Interviewer: What surface does the binder cover?

Designer: A strand edge with neighbouring loops and helices, on the tRNA/rRNA methyltransferase SpoU type domain-containing protein from Candidatus Daviesbacteria. All structures and outcomes here are computed, not measured.

Interviewer: The target sequence is: MKNYAGLTREERIQKAMSLRKDDFCLVLENLAEESNIAAILRTAEAFGVGKVCIIHPLGSKPHINRGAAKGAVQWLNIEFFTSVSLCFHELRTANFELIGALVDPQAKVLWQEDFSGKVAIVVGNEAQGMSEEAQKLVDKNIYLPMLGLTESLNVSVAAAIFLYEVIRQKER

The starting 71-residue minibinder is: MRTLPEFLEEMGEVIAEYANISRVRFVPPPSVEDAYDIFESFFVAVLPPDSERSKAARKRLSEIRRRYRRQ

Predicted structure:
């Protein structure tokens, strides 16, 4: 990791932006909880994710909470989409492979997937996961094995683990 | 009279300025009302609540929406 000590605020910002990875995208499909969104965006910024795509379907009303999370987004490249198909089409046109966070019979355990190319990780709604449309359109899926009685992790925790594995592979 | 794209550009400038985001883009362009809802939800998620910065951003977004509604 690069050392920021001794840099002015402007110099730190430029250095962080230069470290963003243009082959690493995150897609947030219809997340409902603002605290989860804030936590995920903070993690994405910290790991140098090159772009975050937020899919907010028309007519969807995220739950607005006055006591919302204290996250600060800094210097992310963020794009908003109103449909899954438009988001995924644009990412495929840019040669990204779309990888969903979903347990299914064909999914690979996170650490078995190769993230060396251009990858976009898709994280779905807290309660429902990825929409049926998103599930049909991703190229493949990954999951975290649950060895205990817990069936799933909080979405922001899961996203952080997925993002860490991607950056771990790309930083080799 | 201002067009829909011009209102969306104004809103995008507020978000970029107040959230320190290097790029904000809608695909496809939404209505001003949908854009307002998306940005308000985003600001709640990423700015400290009750900060002067958050209040100023919300005021500017609300003013843009109000001008759109009046024309």
């Amino acid at each position: 990791m690069k050392n920021y000590a001794g840099l002015t605020r402007e110099e730190r910002i430029q250095k962080a932006m230069s470290l963003r990875k243009d082959d690493f995208c995150l897609v947030l499909e219809n997340l409902a909880e603002e605290s989860n969104i804030a936590a995920i965006l903070r993690t994405a910024e910290a790991f140098g994710v090159g772009k975050v795509c937020i899919i907010h379907p028309l007519g969807s009303k995220p739950h607005i909470n006055r006591g919302a999370a204290k996250g600060a987004v800094q210097w992310l490249n963020i794009e908003f989409f109103t449909s899954v198909s438009l988001c995924f089409h644009e990412l495929r046109t840019a040669n990204f492979e779309l990888i969903g966070a979903l347990v299914d019979p064909q999914a690979k355990v996170l650490w078995q997937e190769d993230f060396s190319g251009k990858v976009a990780i898709v994280v779905g709604n807290e309660a429902q996961g990825m929409s049926e449309e998103a599930q049909k359109l991703v190229d493949k899926n990954i999951y975290l094995p649950m060895l205990g009685l817990t069936e799933s992790l909080n979405v922001s925790v899961a996203a952080a683990i997925f993002l860490y594995e991607v950056i771990r592979q790309k930083e080799r | 009279m201002r067009t829909l794209p011009e209102f969306l550009e104004e809103m995008g400038e507020v978000i970029a300025e107040y959230a320190n985001i290097s790029r904000v883009r809608f695909v496809p362009p939404p209505s001003v009302e949908d854009a307002y809802d998306i940005f308000e939800s985003f600001f709640v998620a990423v700015l400290p609540p009750d900060s002067e910065r958050s209040k100023a951003a919300r005021k500017r977004l609300s003013e843009i929406r109000r001008r759109y509604r009046r024309q």

How does mutating the binder with R23->T + F26->T + S41->Y affect binding?

Designer: Negatively, by prediction, so the start remains the current lead. The original residues touch target N77 and E79, F80, and P62, respectively. The variant cannot be placed reliably, leaving the cause unclear.

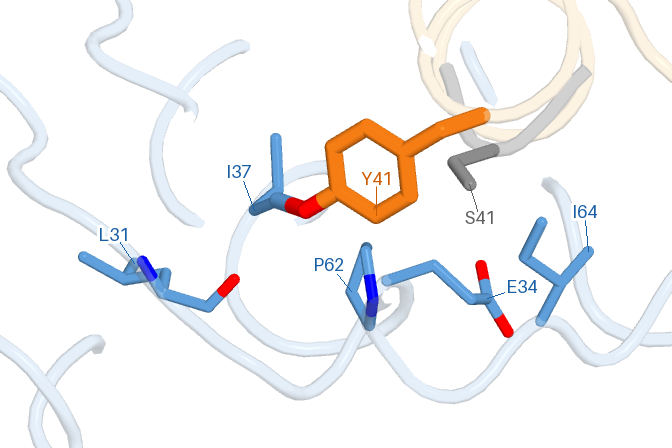
S41->Y near target I37, P62 and I64, with the old side chain gray, the new orange and target residues blue. Dashes in these pictures mark polar contacts in a single prediction; only those that persist from model to model count as bonds in the text.

Interviewer: What does M11->F + I21->L + P28->G do to the bound state?

Designer: It is predicted to be greatly stabilised, and this becomes the current lead. In the binder's loops, L21 keeps target I78 and adds Q74, while G28 trades packing against target L86 for a backbone hydrogen bond to T82. Glycine's flexibility may help binder P29 and P30 reach target T82 and L58. Position 11 makes no lasting contact. No single mutation can take the credit.

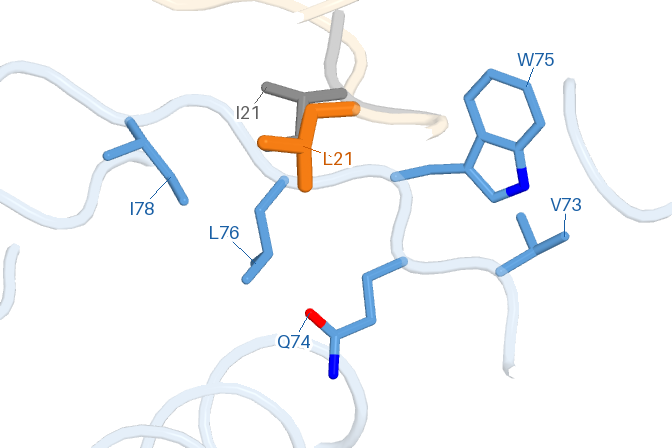
I21->L near target Q74, L76 and I78.

Interviewer: Is L21->Q + V46->D + D50->H an improvement?

Designer: No, a large predicted step backward. The binder shifts, its Q21 leaves target Q74 and I78 for I13, and backbone bonds to target L76 disappear. Polar glutamine may suit the greasy I78 poorly. Positions 46 and 50 have no consistent contacts.

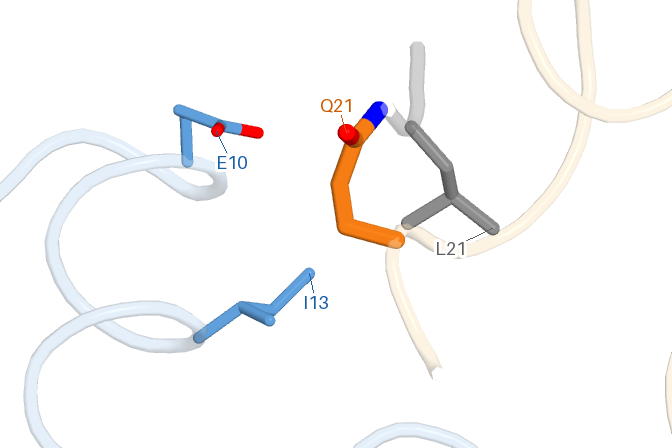
L21->Q near target E10 and I13, with the old binder laid onto the new pose.

Interviewer: Is R23->S + V44->A + A56->E predicted to bind better?

Designer: No, comparably, so the current lead stays. On the binder's strand, S23 loses the salt bridge to target E79 but hydrogen-bonds to N77, suggesting that bridge is dispensable. Binder A44 still touches target E34, and position 56 stays off the interface.

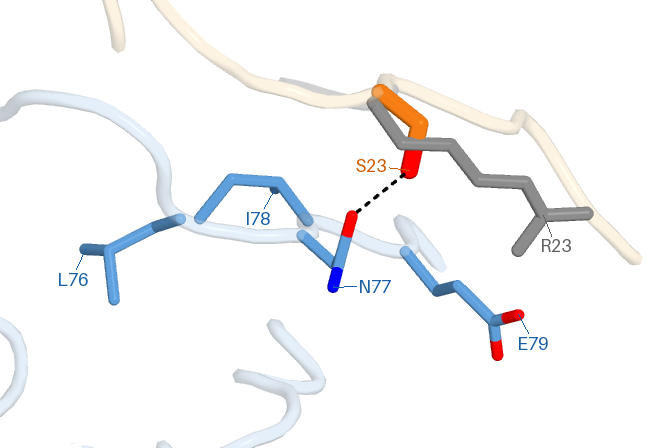
R23->S near target N77 and E79.

Interviewer: Should I expect R25->K + F26->M + A45->V to change binding?

Designer: Expect it to stay intact, with nothing carried forward. Binder K25 keeps the salt bridge to target E90 but loses that to E79. Methionine covers target F80 as phenylalanine does. Valine in the second helix adds packing against target E34, I37 and A38, without net benefit.

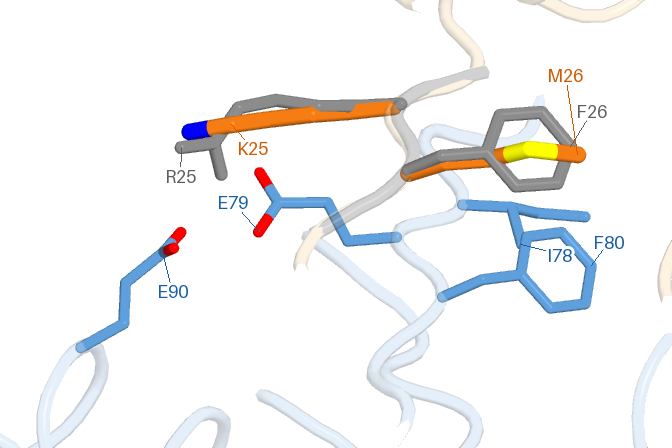
R25->K + F26->M near target E79, F80 and E90.

Interviewer: Would R23->D + I38->T + D50->G make a poorer binder?

Designer: Yes, a far poorer one in the prediction. Aspartate replaces a salt-bridge partner of target E79 with a like charge, which may repel it. In the second helix, T38 keeps target F80 but loses H56. Position 50 remains unengaged.

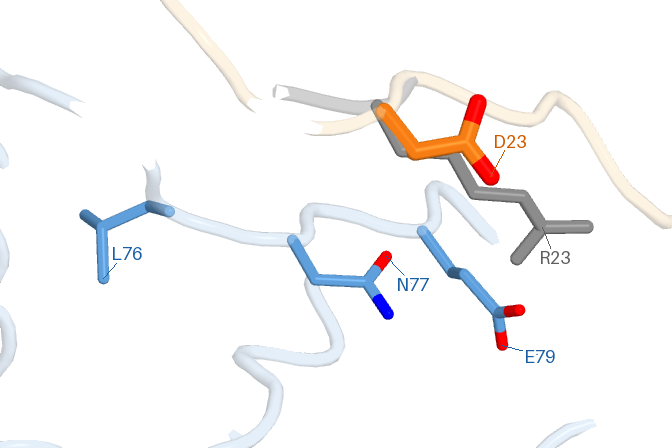
R23->D near target N77 and E79.

Interviewer: What is the impact of L21->I + V24->M + R25->K?

Designer: Strongly negative, as modelled. Binder I21 loses target Q74, M24 touches target I78 as well as F80, and K25 loses its bridge to target E79. That lysine is tolerated in the earlier trial, so suspicion falls on positions 21 and 24.

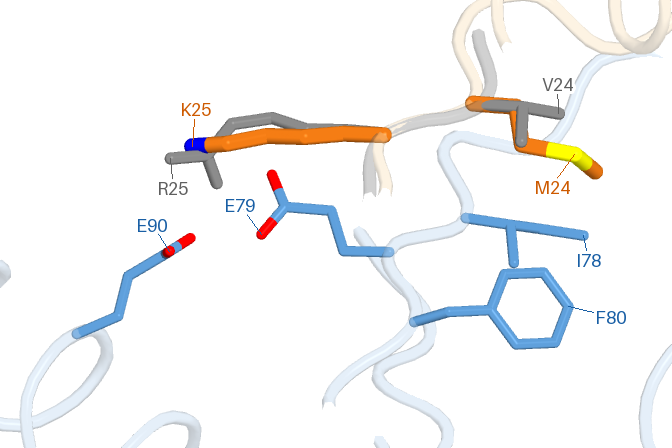
V24->M + R25->K near target I78, E79, F80 and E90.

Interviewer: How does the bound state respond to F26->V + S41->F + V44->R?

Designer: Its computed stability is about unaltered, so the current lead holds. Valine still meets target F80. Binder F41 extends from target P62 to I37 and H56. Binder R44 gains a salt bridge to target E34 but approaches the target's positive R66, possibly offsetting that gain.

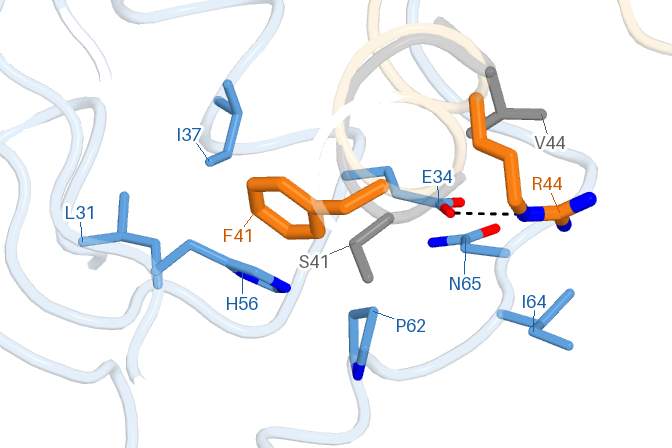
S41->F + V44->R near target E34, I37, H56 and P62.

Interviewer: Does L21->M + V27->L + G28->Y improve on the current lead?

Designer: No, it is a large predicted setback. Methionine swaps target Q74 for V73, and tyrosine adds packing against target F81 and L86. However, binder L27 loses its backbone bond to target T82, and binder P29 loses contact there too. Extra bulk may disturb the strand's end.

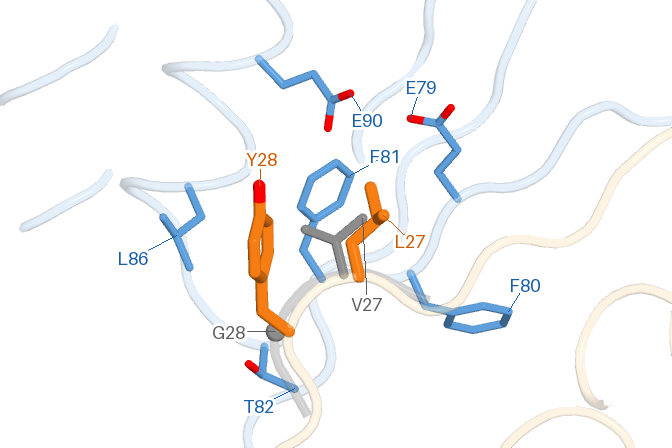
V27->L + G28->Y near target F81, T82 and L86.

Interviewer: Is S22->P + R25->I + F42->Y the better binder?

Designer: No, it is predicted far worse. Proline, which lacks a backbone NH, loses the hydrogen bonds to target L76 and R20. Isoleucine forfeits the salt bridges to target E79 and E90. These losses may outweigh tyrosine's new hydrogen bond to target H56.

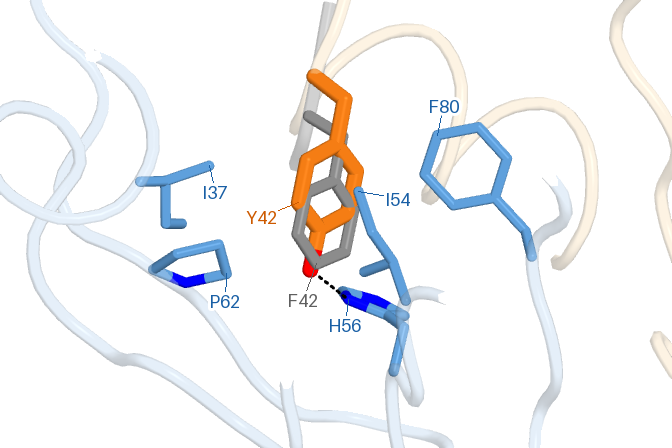
F42->Y near target I37, I54, H56 and F80.

Interviewer: Does N20->H + V24->I + P48->V leave binding intact or change it?

Designer: The expected change is for the worse. Binder position 20 goes from grazing the target to a backbone bond with its W75, but isoleucine leaves target F80 for I78. Valine may simply fit better. Position 48 has no persistent contact.

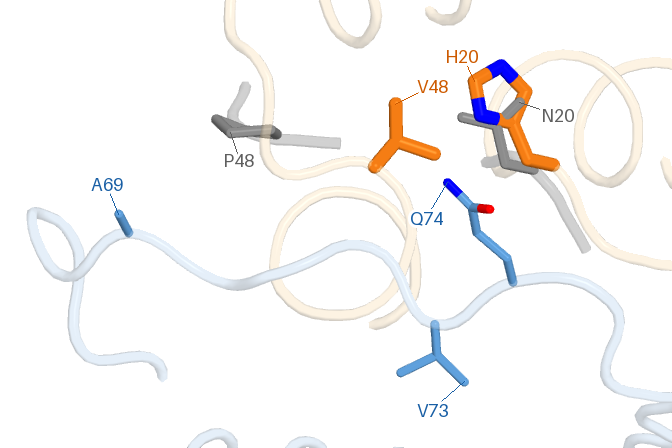
N20->H + P48->V with target A69, V73 and Q74.

Interviewer: Suppose F26->D + E40->I + V46->S were present. Would binding suffer?

Designer: Yes, severely by prediction, with no dependable bound arrangement. In the current lead, E40 only brushes target I64 and V46 has no regular partner. Putting a charge where phenylalanine covers target F80 is a plausible cause.

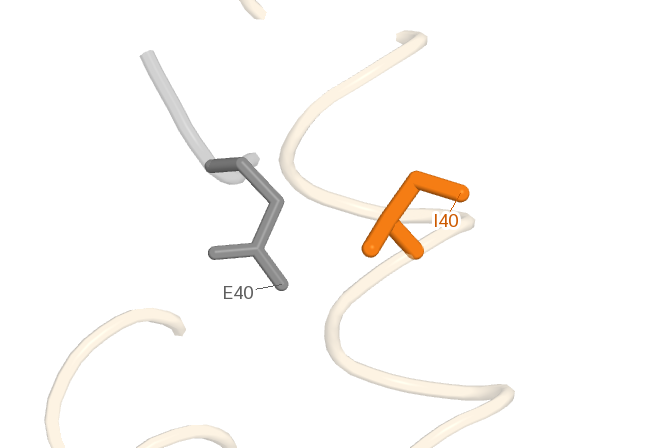
E40->I, with the variant laid onto the earlier pose and no target residue close enough to draw.

Interviewer: How would you describe the impact of R23->K + A45->L + D50->E?

Designer: Positive, by prediction, and it becomes the current lead. Where alanine hardly reaches the target, leucine nestles against target E34, I37 and A38. Valine meets those residues too without a gain, so leucine's longer reach may matter, though it isn't isolated. Binder K23 keeps its backbone bonds but drops the bridge to target E79, and E50 stays unengaged.

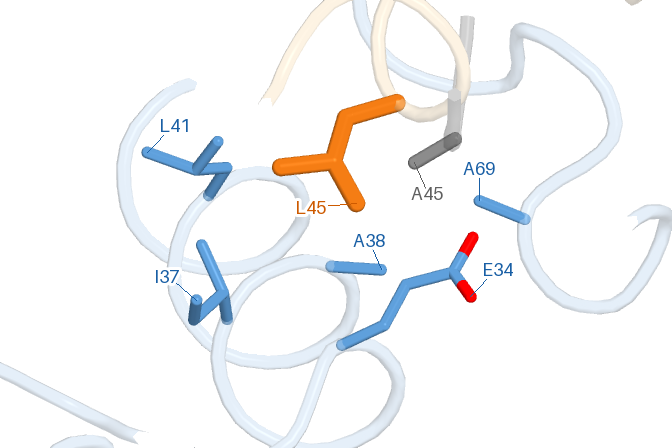
A45->L near target E34, I37 and A38.

Interviewer: What happens to the bound state with M1->R + S22->I + K23->S?

Designer: It is stabilised in the model, giving a new current lead. Binder I22 trades a hydrogen bond to target R20 for packing against target A16, M17, R20, W75, L76 and N77, while keeping its backbone bond. Covering this partly hydrophobic patch may drive the gain. Binder S23 hydrogen-bonds to target N77, and position 1 makes no lasting contact.

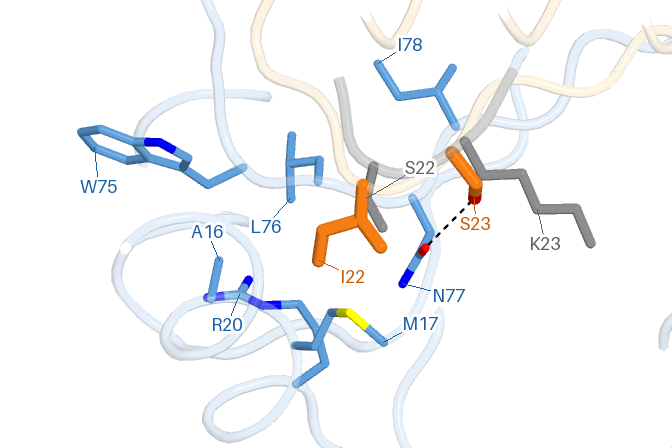
S22->I + K23->S near target M17, R20, W75 and N77.

Interviewer: Is I22->R + V44->R + L45->A an improvement?

Designer: No, a predicted step backward. Binder R22 loses packing against target A16, R20 and L76, while alanine gives up target I37 and A38. Closer contact between binder R44 and target E34 apparently cannot compensate.

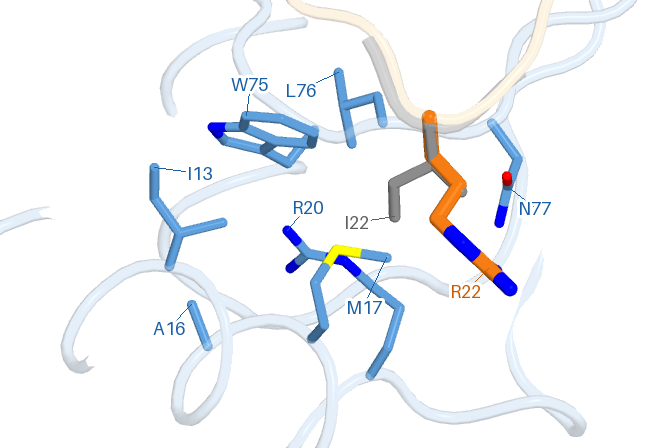
I22->R near target A16, M17, R20 and W75.

Interviewer: Is E40->H + L45->I + V46->T predicted to bind better?

Designer: No, far worse. In the current lead, L45 packs against the target's helix and makes a backbone bond to target V73, while binder E40 and V46 only skim the surface. Isoleucine and threonine both branch near the backbone and might strain the binder's helix, but there is no trustworthy placement to support that.

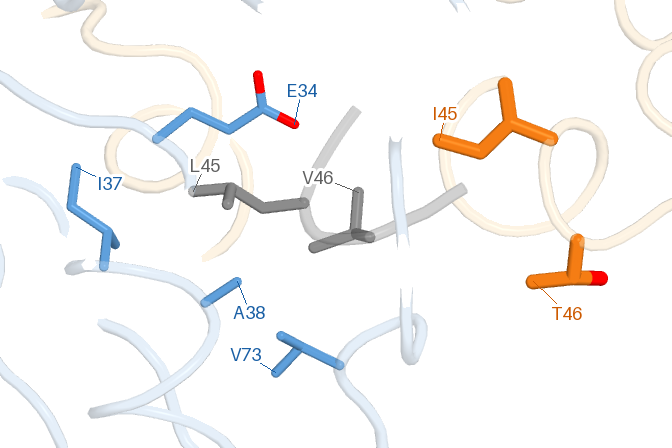
L45->I + V46->T near target E34, I37, A38 and V73, with the variant laid onto the earlier pose.

Interviewer: Which design is best overall?

Designer: The one carrying M1->R + M11->F + I21->L + S22->I + R23->S + P28->G + A45->L + D50->E. It is predicted to bind far better than the start, with a confidently modelled interface.

Its sequence is: RRTLPEFLEEFGEVIAEYANLISVRFVGPPSVEDAYDIFESFFVLVLPPESERSKAARKRLSEIRRRYRRQ

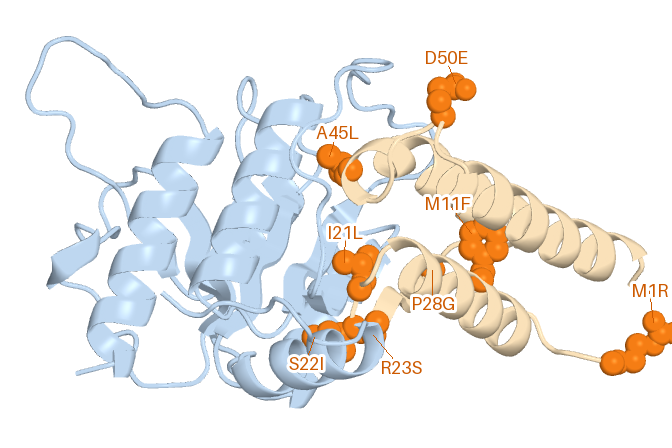
The final complex, with the target pale blue, the binder pale orange and side chains that differ from the start as orange spheres.

Interviewer: What does this target want from a binder?

Designer: The predictions favor backbone pairing of binder residues 22 to 27 with target L76, I78, F80 and T82, flanked by the binder's hydrophobic L21 and I22 and flexible G28. Along the binder's strand, they favor serine or a basic residue at 23, valine at 24, a positive charge at 25 facing target E90, and a hydrophobic residue at 26 over target F80. The second helix contributes nonpolar I38 and F42 around target H56 and F80, and L45 against target I37 and A38.

They argue against glutamine at binder position 21, proline at 22, aspartate at 23, polar residues at 26 and extra bulk at 27 and 28. Because the mutations come in groups, each preference remains an inference.